# Shaping a minibinder against a MaoC dehydratase-like protein

The starting design was a helical minibinder of 92 residues that could not be placed with confidence on its target, a MaoC dehydratase-like protein from Micromonosporaceae. All structures and binding effects here were computed, not measured.

Target sequence: MADGDLLRVGDTLHLGKADWVFGDRSMTVRVSDIRYGLDDAESPVVGILATITSAGRDGRMAAIGVYKSALTRSGVVQRRQPLNGVDHPHS

Starting binder sequence: NRIRRIANRLVELISKRFGYSERELRRAVRKGRRQFRKWRRENPDIKLTEKEEEQLLLQFMIHRLDEYLEKGGKEFSEEEQKEFYKEVFEAV

In silico complex, binder last:
């Protein structure tokens, strides 16, 4: 299955209030681990461990339940590509 | 049973680390449990495995404890949080 296309460790998520289970605020997180739900087509929630990257907080980790539908919404998942030895500017 | 042991451990660690009474921390845990039950009632069509329900219940409880700590200007170090969160989620 193409679950790796939905979410990968290292992705940054820009979560609005409706994108995650507790949903009490918007936040930006970087995925540290994917614990459950991604591989299960019937699960509407993906459980992750993530580092909160919002200003004013030093890398606090949180356990987050993210709605799978949020992972396909434009602007939520920001995937970093490996940059070592790849895509240097013209110089 | 496992959820109860983990919640008790959370309460003990926070109480010892920051001096909060266990009674006030258990109030936060109960609030998290109530909010999880509300979420379940509002989402009756969402199917979760037993392990997924446990993890989400723990997430609601931990979130309320984190809020309580944040209001008091307290938090675990990054190393403490990593060790704790890994233990909690690897037990599932």

Each design added one mutation to the incumbent, the best binder so far, and the mutation was carried forward only if predicted binding improved.

## Design 1: Glu70Asp

Glu70Asp shortened an acidic side chain in the binder's third helix, whose partners, if any, were unknown. Under this mutation, predicted affinity held steady. Neither version had a reliable placement from which to read contacts.

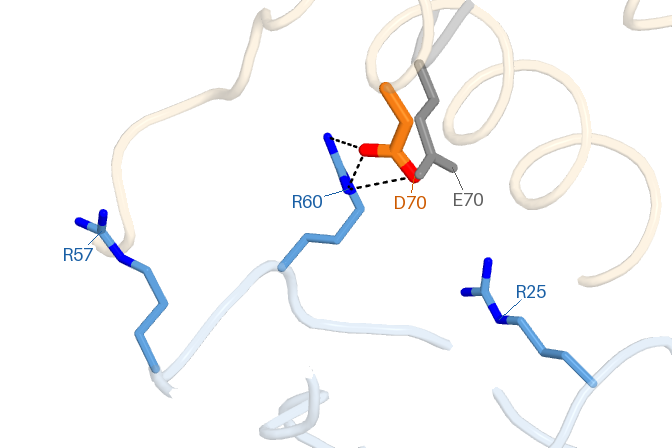
Glu70Asp with target Arg25, Arg57 and Arg60, showing the old side chain in gray, the new in orange and target residues in blue. In every panel, a dashed line is a polar contact in that particular model; the description keeps to bonds found in a majority of the models.

## Design 2: Phe89Glu

Phe89Glu replaced an aromatic ring in the fourth helix with an acid. Afterwards, the binder was predicted to hold on about as tightly as the incumbent. Its position remained uncertain.

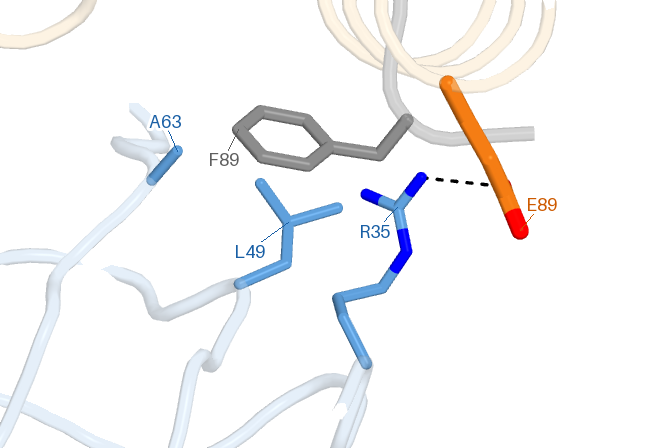
Phe89Glu with target Arg35, Leu49 and Ala63.

## Design 3: Trp39Tyr

Trp39Tyr put a smaller aromatic side chain in the second helix. Introduced into the incumbent, it produced a loss in predicted binding. The larger indole may have mattered, but there were no trustworthy contacts to explain why.

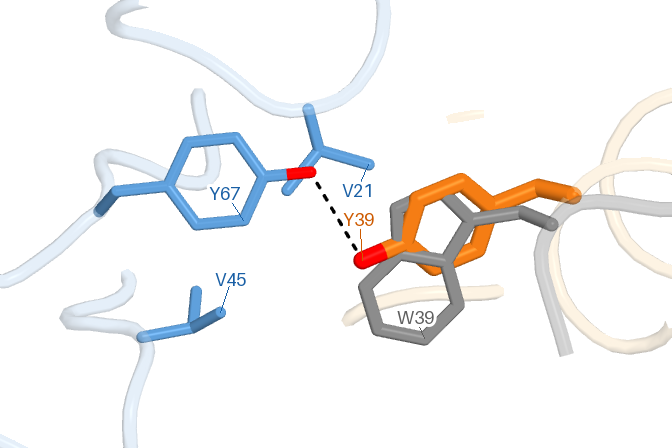
Trp39Tyr with target Val21, Val45 and Tyr67.

## Design 4: Gln35Val

Gln35Val exchanged a second-helix amide for a branched hydrophobic group. For this binder, the mutation was computed to be neutral, and the binding mode stayed unresolved.

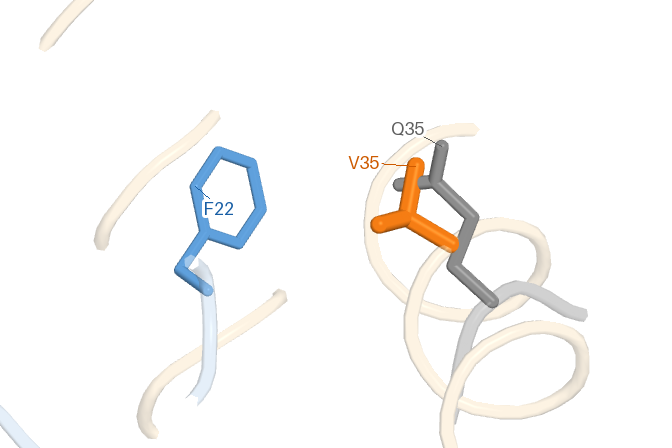
Gln35Val with target Phe22.

## Design 5: Tyr85Ile

Tyr85Ile removed a ring and its hydroxyl from the fourth helix. Modelled affinity stayed level. With the binder still unplaced, this said little about the ring's value in a formed interface.

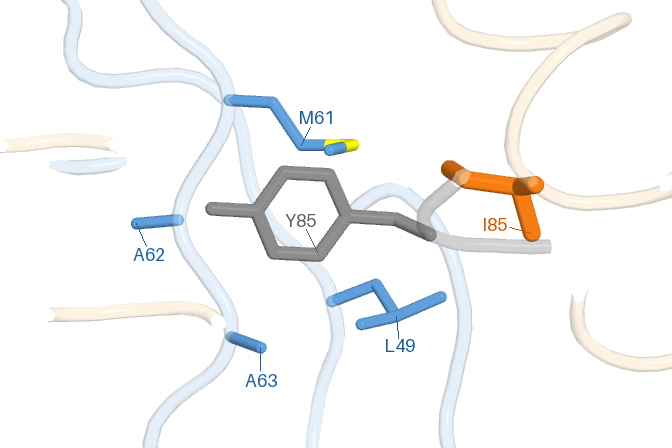
Tyr85Ile with target Leu49, Met61, Ala62 and Ala63.

## Design 6: His63Asp

His63Asp swapped a third-helix imidazole for a short acid. The resulting binder was expected to hold the target more loosely than the incumbent. Without a dependable pose, either the lost ring or the added charge could have been responsible.

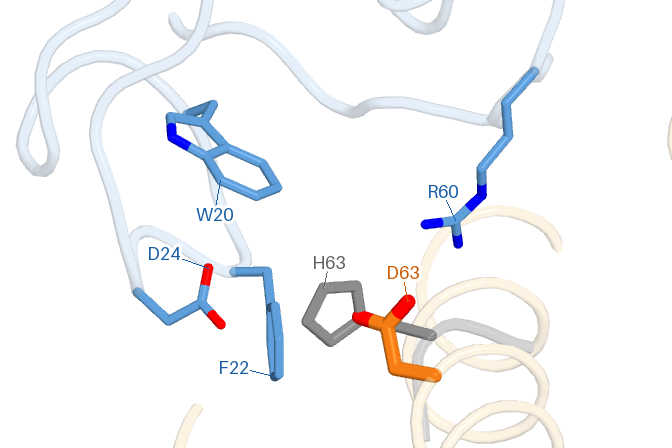
His63Asp with target Trp20, Phe22, Asp24 and Arg60.

## Design 7: Lys47Arg

Lys47Arg exchanged one positive side chain for another in a binder loop. It produced no net change in predicted binding, and no clear docking position emerged.

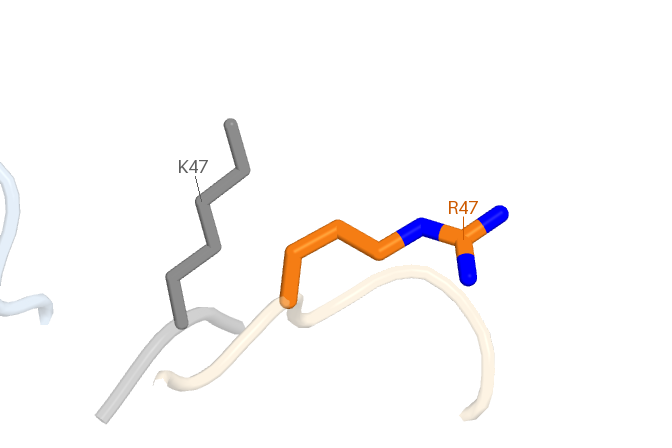
Lys47Arg, with no target residue near enough to draw.

## Design 8: Lys82Val

Lys82Val removed a positive charge from the fourth helix. The mutation was neutral for modelled binding, with contacts still undefined.

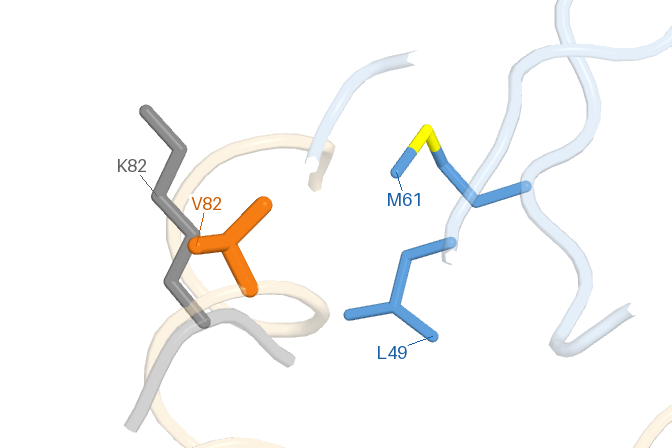
Lys82Val with target Leu49 and Met61, the old binder superimposed on the new pose.

## Design 9: Glu90Tyr

Glu90Tyr replaced an acid near the end of the fourth helix with an aromatic residue. Under it, computed affinity was essentially unchanged. Placement stayed doubtful, and the starting design remained the incumbent.

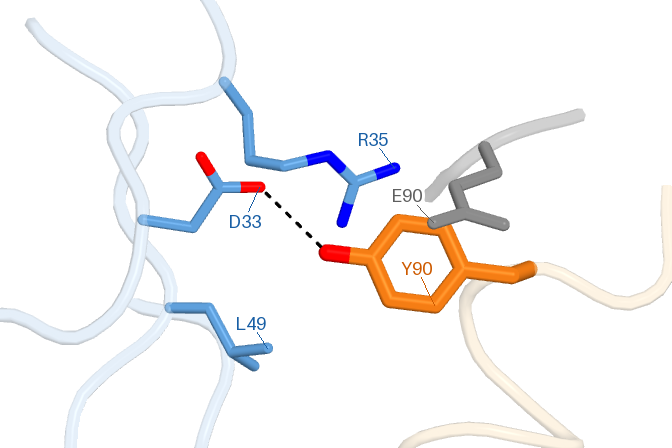
Glu90Tyr with target Asp33, Arg35 and Leu49.

## Design 10: Glu24Val

Glu24Val substituted a small hydrophobic residue for a second-helix acid with no assignable partners. Afterwards, the binder was predicted to hold on more tightly, and it became the incumbent.

The binder now had an interpretable pose, yet its Val24 made no consistent contact with the target. The benefit was presumably indirect, perhaps through the binder's own packing or charge; the contacts did not explain it.

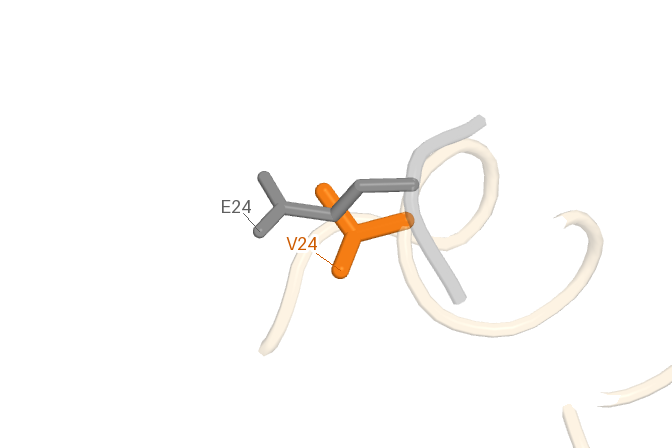
Glu24Val, with no target residue near enough to draw.

## Design 11: Asp66Ala

Asp66Ala removed a third-helix carboxylate that lay against target Arg60 and formed a salt bridge with it. Introduced into the new incumbent, it produced a loss in predicted binding. The placement became uncertain again, suggesting that this charge pair helped locate the helix.

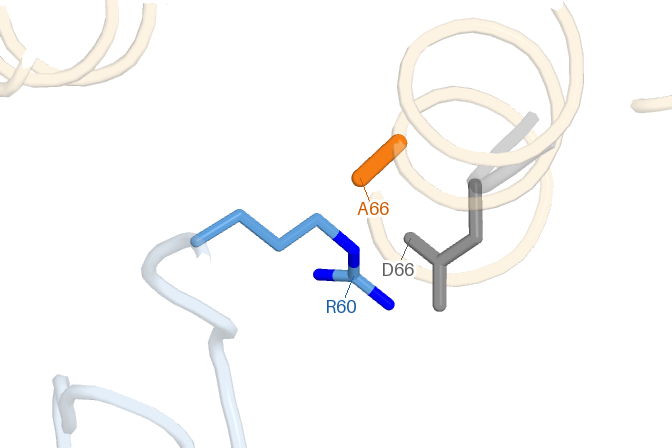
Asp66Ala with target Arg60, the variant superimposed on the earlier design's pose.

## Design 12: Leu56Ala

Leu56Ala trimmed a third-helix side chain that rested on target Val21. For this binder, the mutation severely hindered predicted binding. No reliable pose survived, probably because a lone methyl group could not supply leucine's hydrophobic contact.

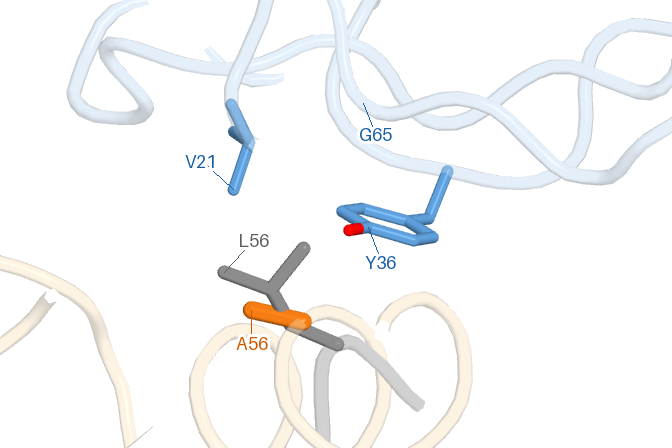
Leu56Ala with target Val21, Tyr36 and Gly65.

## Design 13: Tyr85Phe

Tyr85Phe deleted the hydroxyl of a fourth-helix tyrosine that touched target Leu49, Met61 and Ala63 and hydrogen-bonded to the Met61 backbone. Predicted affinity held steady, so tyrosine stayed.

Phenylalanine lost the hydrogen bond but kept the packing and also touched target Ala62. The hydroxyl therefore seemed dispensable on this hydrophobic patch.

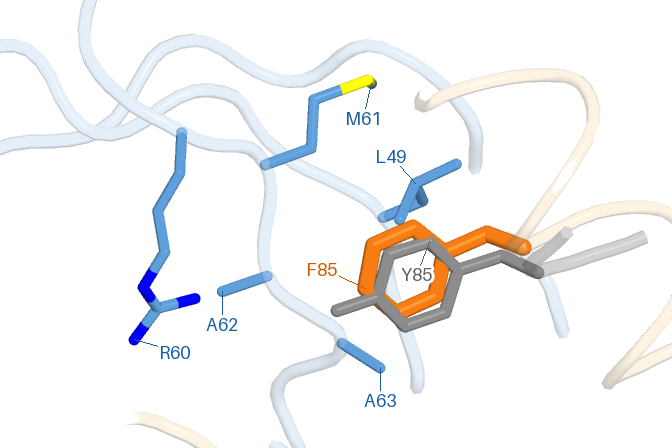
Tyr85Phe with target Leu49, Arg60, Met61, Ala62 and Ala63.

## Design 14: His63Leu

His63Leu put an aliphatic side chain where the third-helix histidine leaned on target Trp20 and Phe22. The modelled binder held on more loosely than the incumbent. It also lost its defined placement, so hydrophobicity alone apparently could not replace a flat, polar ring beside this aromatic loop.

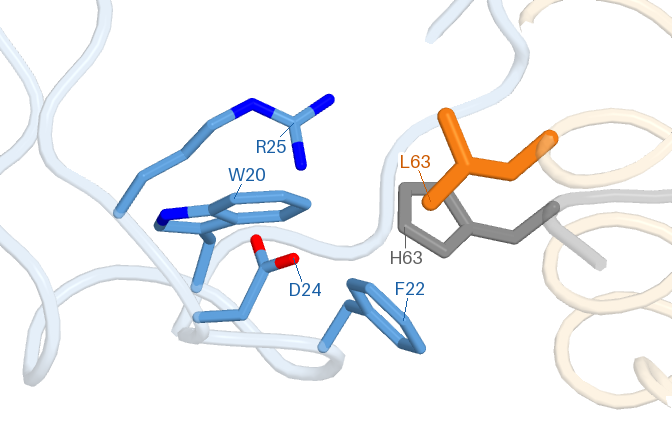
His63Leu with target Trp20, Phe22, Asp24 and Arg25.

## Design 15: Gln59Glu

Gln59Glu turned a third-helix amide, in contact with target Ala63 and Ile64, into a similarly sized carboxylate. It produced a large gain in predicted binding and joined Glu24Val in the incumbent.

Binder Glu59 formed a salt bridge with target Arg35 and hydrogen bonds to target Tyr36 and the Gly65 backbone, keeping the Ala63 contact but not Ile64. This site offered a positive charge and hydrogen-bond donors, which likely suited a carboxylate much better than a neutral amide.

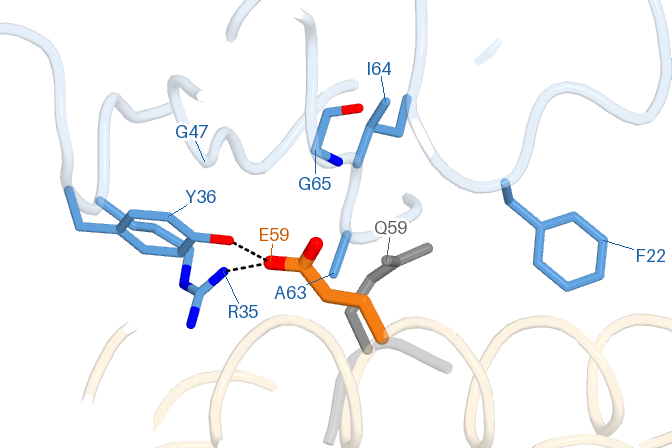
Gln59Glu with target Arg35, Tyr36, Ala63, Ile64 and Gly65.

## Design 16: Gln55Glu

Gln55Glu made the same exchange one helical turn earlier, where glutamine hydrogen-bonded to target Arg35 and lay against Tyr36. Here the mutation hindered predicted binding.

Binder Glu55 kept the Tyr36 contact and formed a salt bridge with Arg35, but binder Glu59 lost its own bridge to that arginine. The two acids probably competed for one partner, and may also have repelled each other.

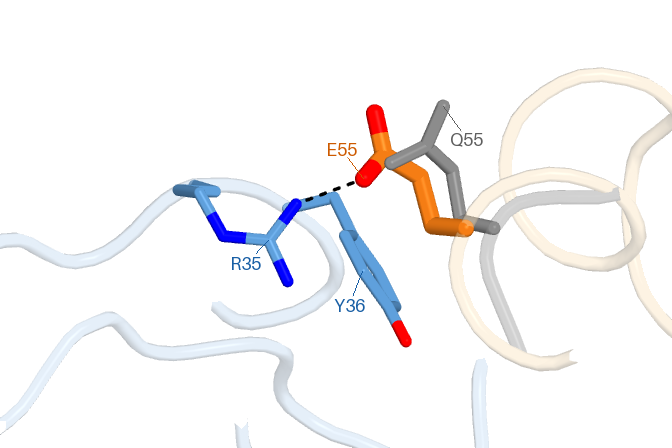
Gln55Glu with target Arg35 and Tyr36.

## Design 17: His63Asn

His63Asn substituted a small amide for the histidine, which in this incumbent touched target Trp20 and Phe22 and hydrogen-bonded to Arg25. Under this mutation, computed affinity went down.

Asparagine retained only the Phe22 contact. Since aspartate and leucine had also fallen short, the position seemed to favor histidine's combination of an aromatic face and hydrogen-bonding edges.

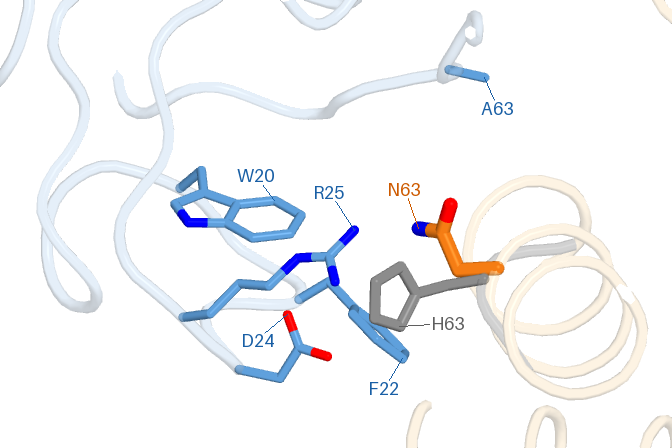
His63Asn with target Trp20, Phe22, Asp24, Arg25 and Ala63.

## Design 18: Leu48Phe

Leu48Phe enlarged a binder loop residue that sat against target Pro44. Afterwards, the binder was predicted to hold on far more loosely than the incumbent.

The ring touched target Val45 instead, while binder Trp39 lost its packing against target Tyr67 and binder Leu56 its contact with target Val21. The extra bulk seemed to have unseated neighboring parts of the interface.

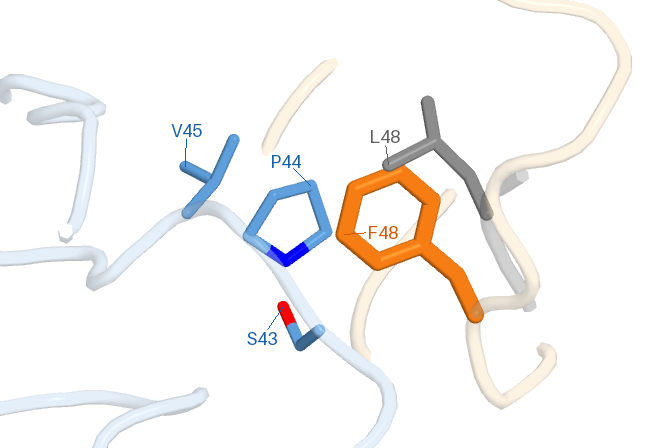
Leu48Phe with target Ser43, Pro44 and Val45.

## Design 19: Leu56Asp

Leu56Asp placed an acid where the third-helix leucine met target Val21. Introduced into the incumbent, it produced a large loss in predicted binding.

Aspartate only grazed target Tyr36, and binder Trp39 lost its hydrogen bond to target Tyr67. As with alanine, the likely cause was missing hydrophobic bulk, here perhaps compounded by the cost of shielding a charge from water.

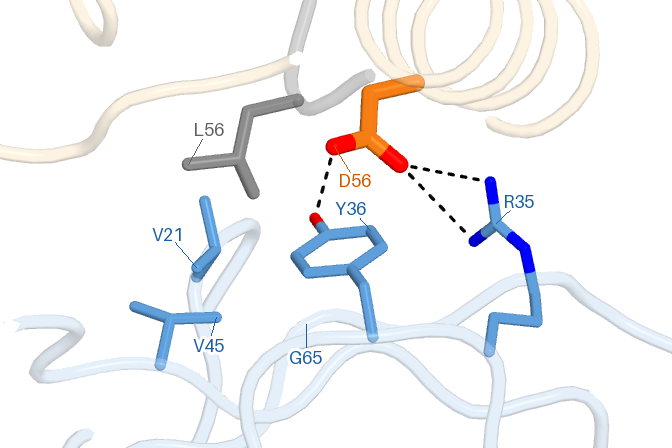
Leu56Asp with target Val21, Arg35, Tyr36, Val45 and Gly65.

## The final binder

Design 15, carrying Glu24Val and Gln59Glu, was the best overall. It was predicted to bind far better than the starting design, through a confidently modelled interface.

Final binder sequence: NRIRRIANRLVELISKRFGYSERVLRRAVRKGRRQFRKWRRENPDIKLTEKEEEQLLLEFMIHRLDEYLEKGGKEFSEEEQKEFYKEVFEAV

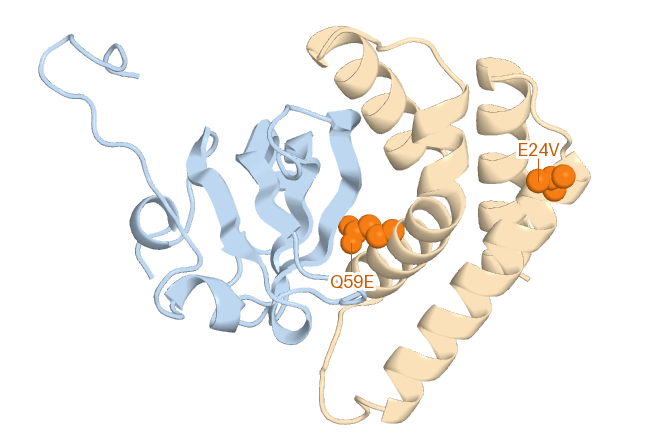
The whole final complex, with the target pale blue, the binder pale orange and the Glu24Val and Gln59Glu side chains as orange spheres.

## What this target wants from a binder

The predictions favored an interface centered on the binder's third helix, with acids placed against target arginines: Glu59 at Arg35, supported by target Tyr36 and the Gly65 backbone, and Asp66 at Arg25 and Arg60. The target's Trp20–Val21–Phe22 loop was best met by a sizeable hydrophobic residue at binder position 56 and a histidine at 63. Binder Phe60 also lay on that loop but was never varied.

At the flanks, the models preferred binder Trp39 against target Val21 and Tyr67, and binder Leu48 against target Pro44. Either tyrosine or phenylalanine at binder position 85 covered target Leu49, Met61 and Ala63. Valine was favored over glutamate at binder position 24, despite making no lasting contact. Binder Gln35, Glu70, Lys82 and Phe89 all touched the target in the final model, but their neutral mutations came before a pose emerged, so their tolerance remained uncertain.

The predictions argued against shrinking or charging binder Leu56, putting a bulky ring at 48, reducing Trp39 to tyrosine, giving up the ring at 63 or the acid at 66, and adding an acid at 55 that could compete with Glu59 for target Arg35.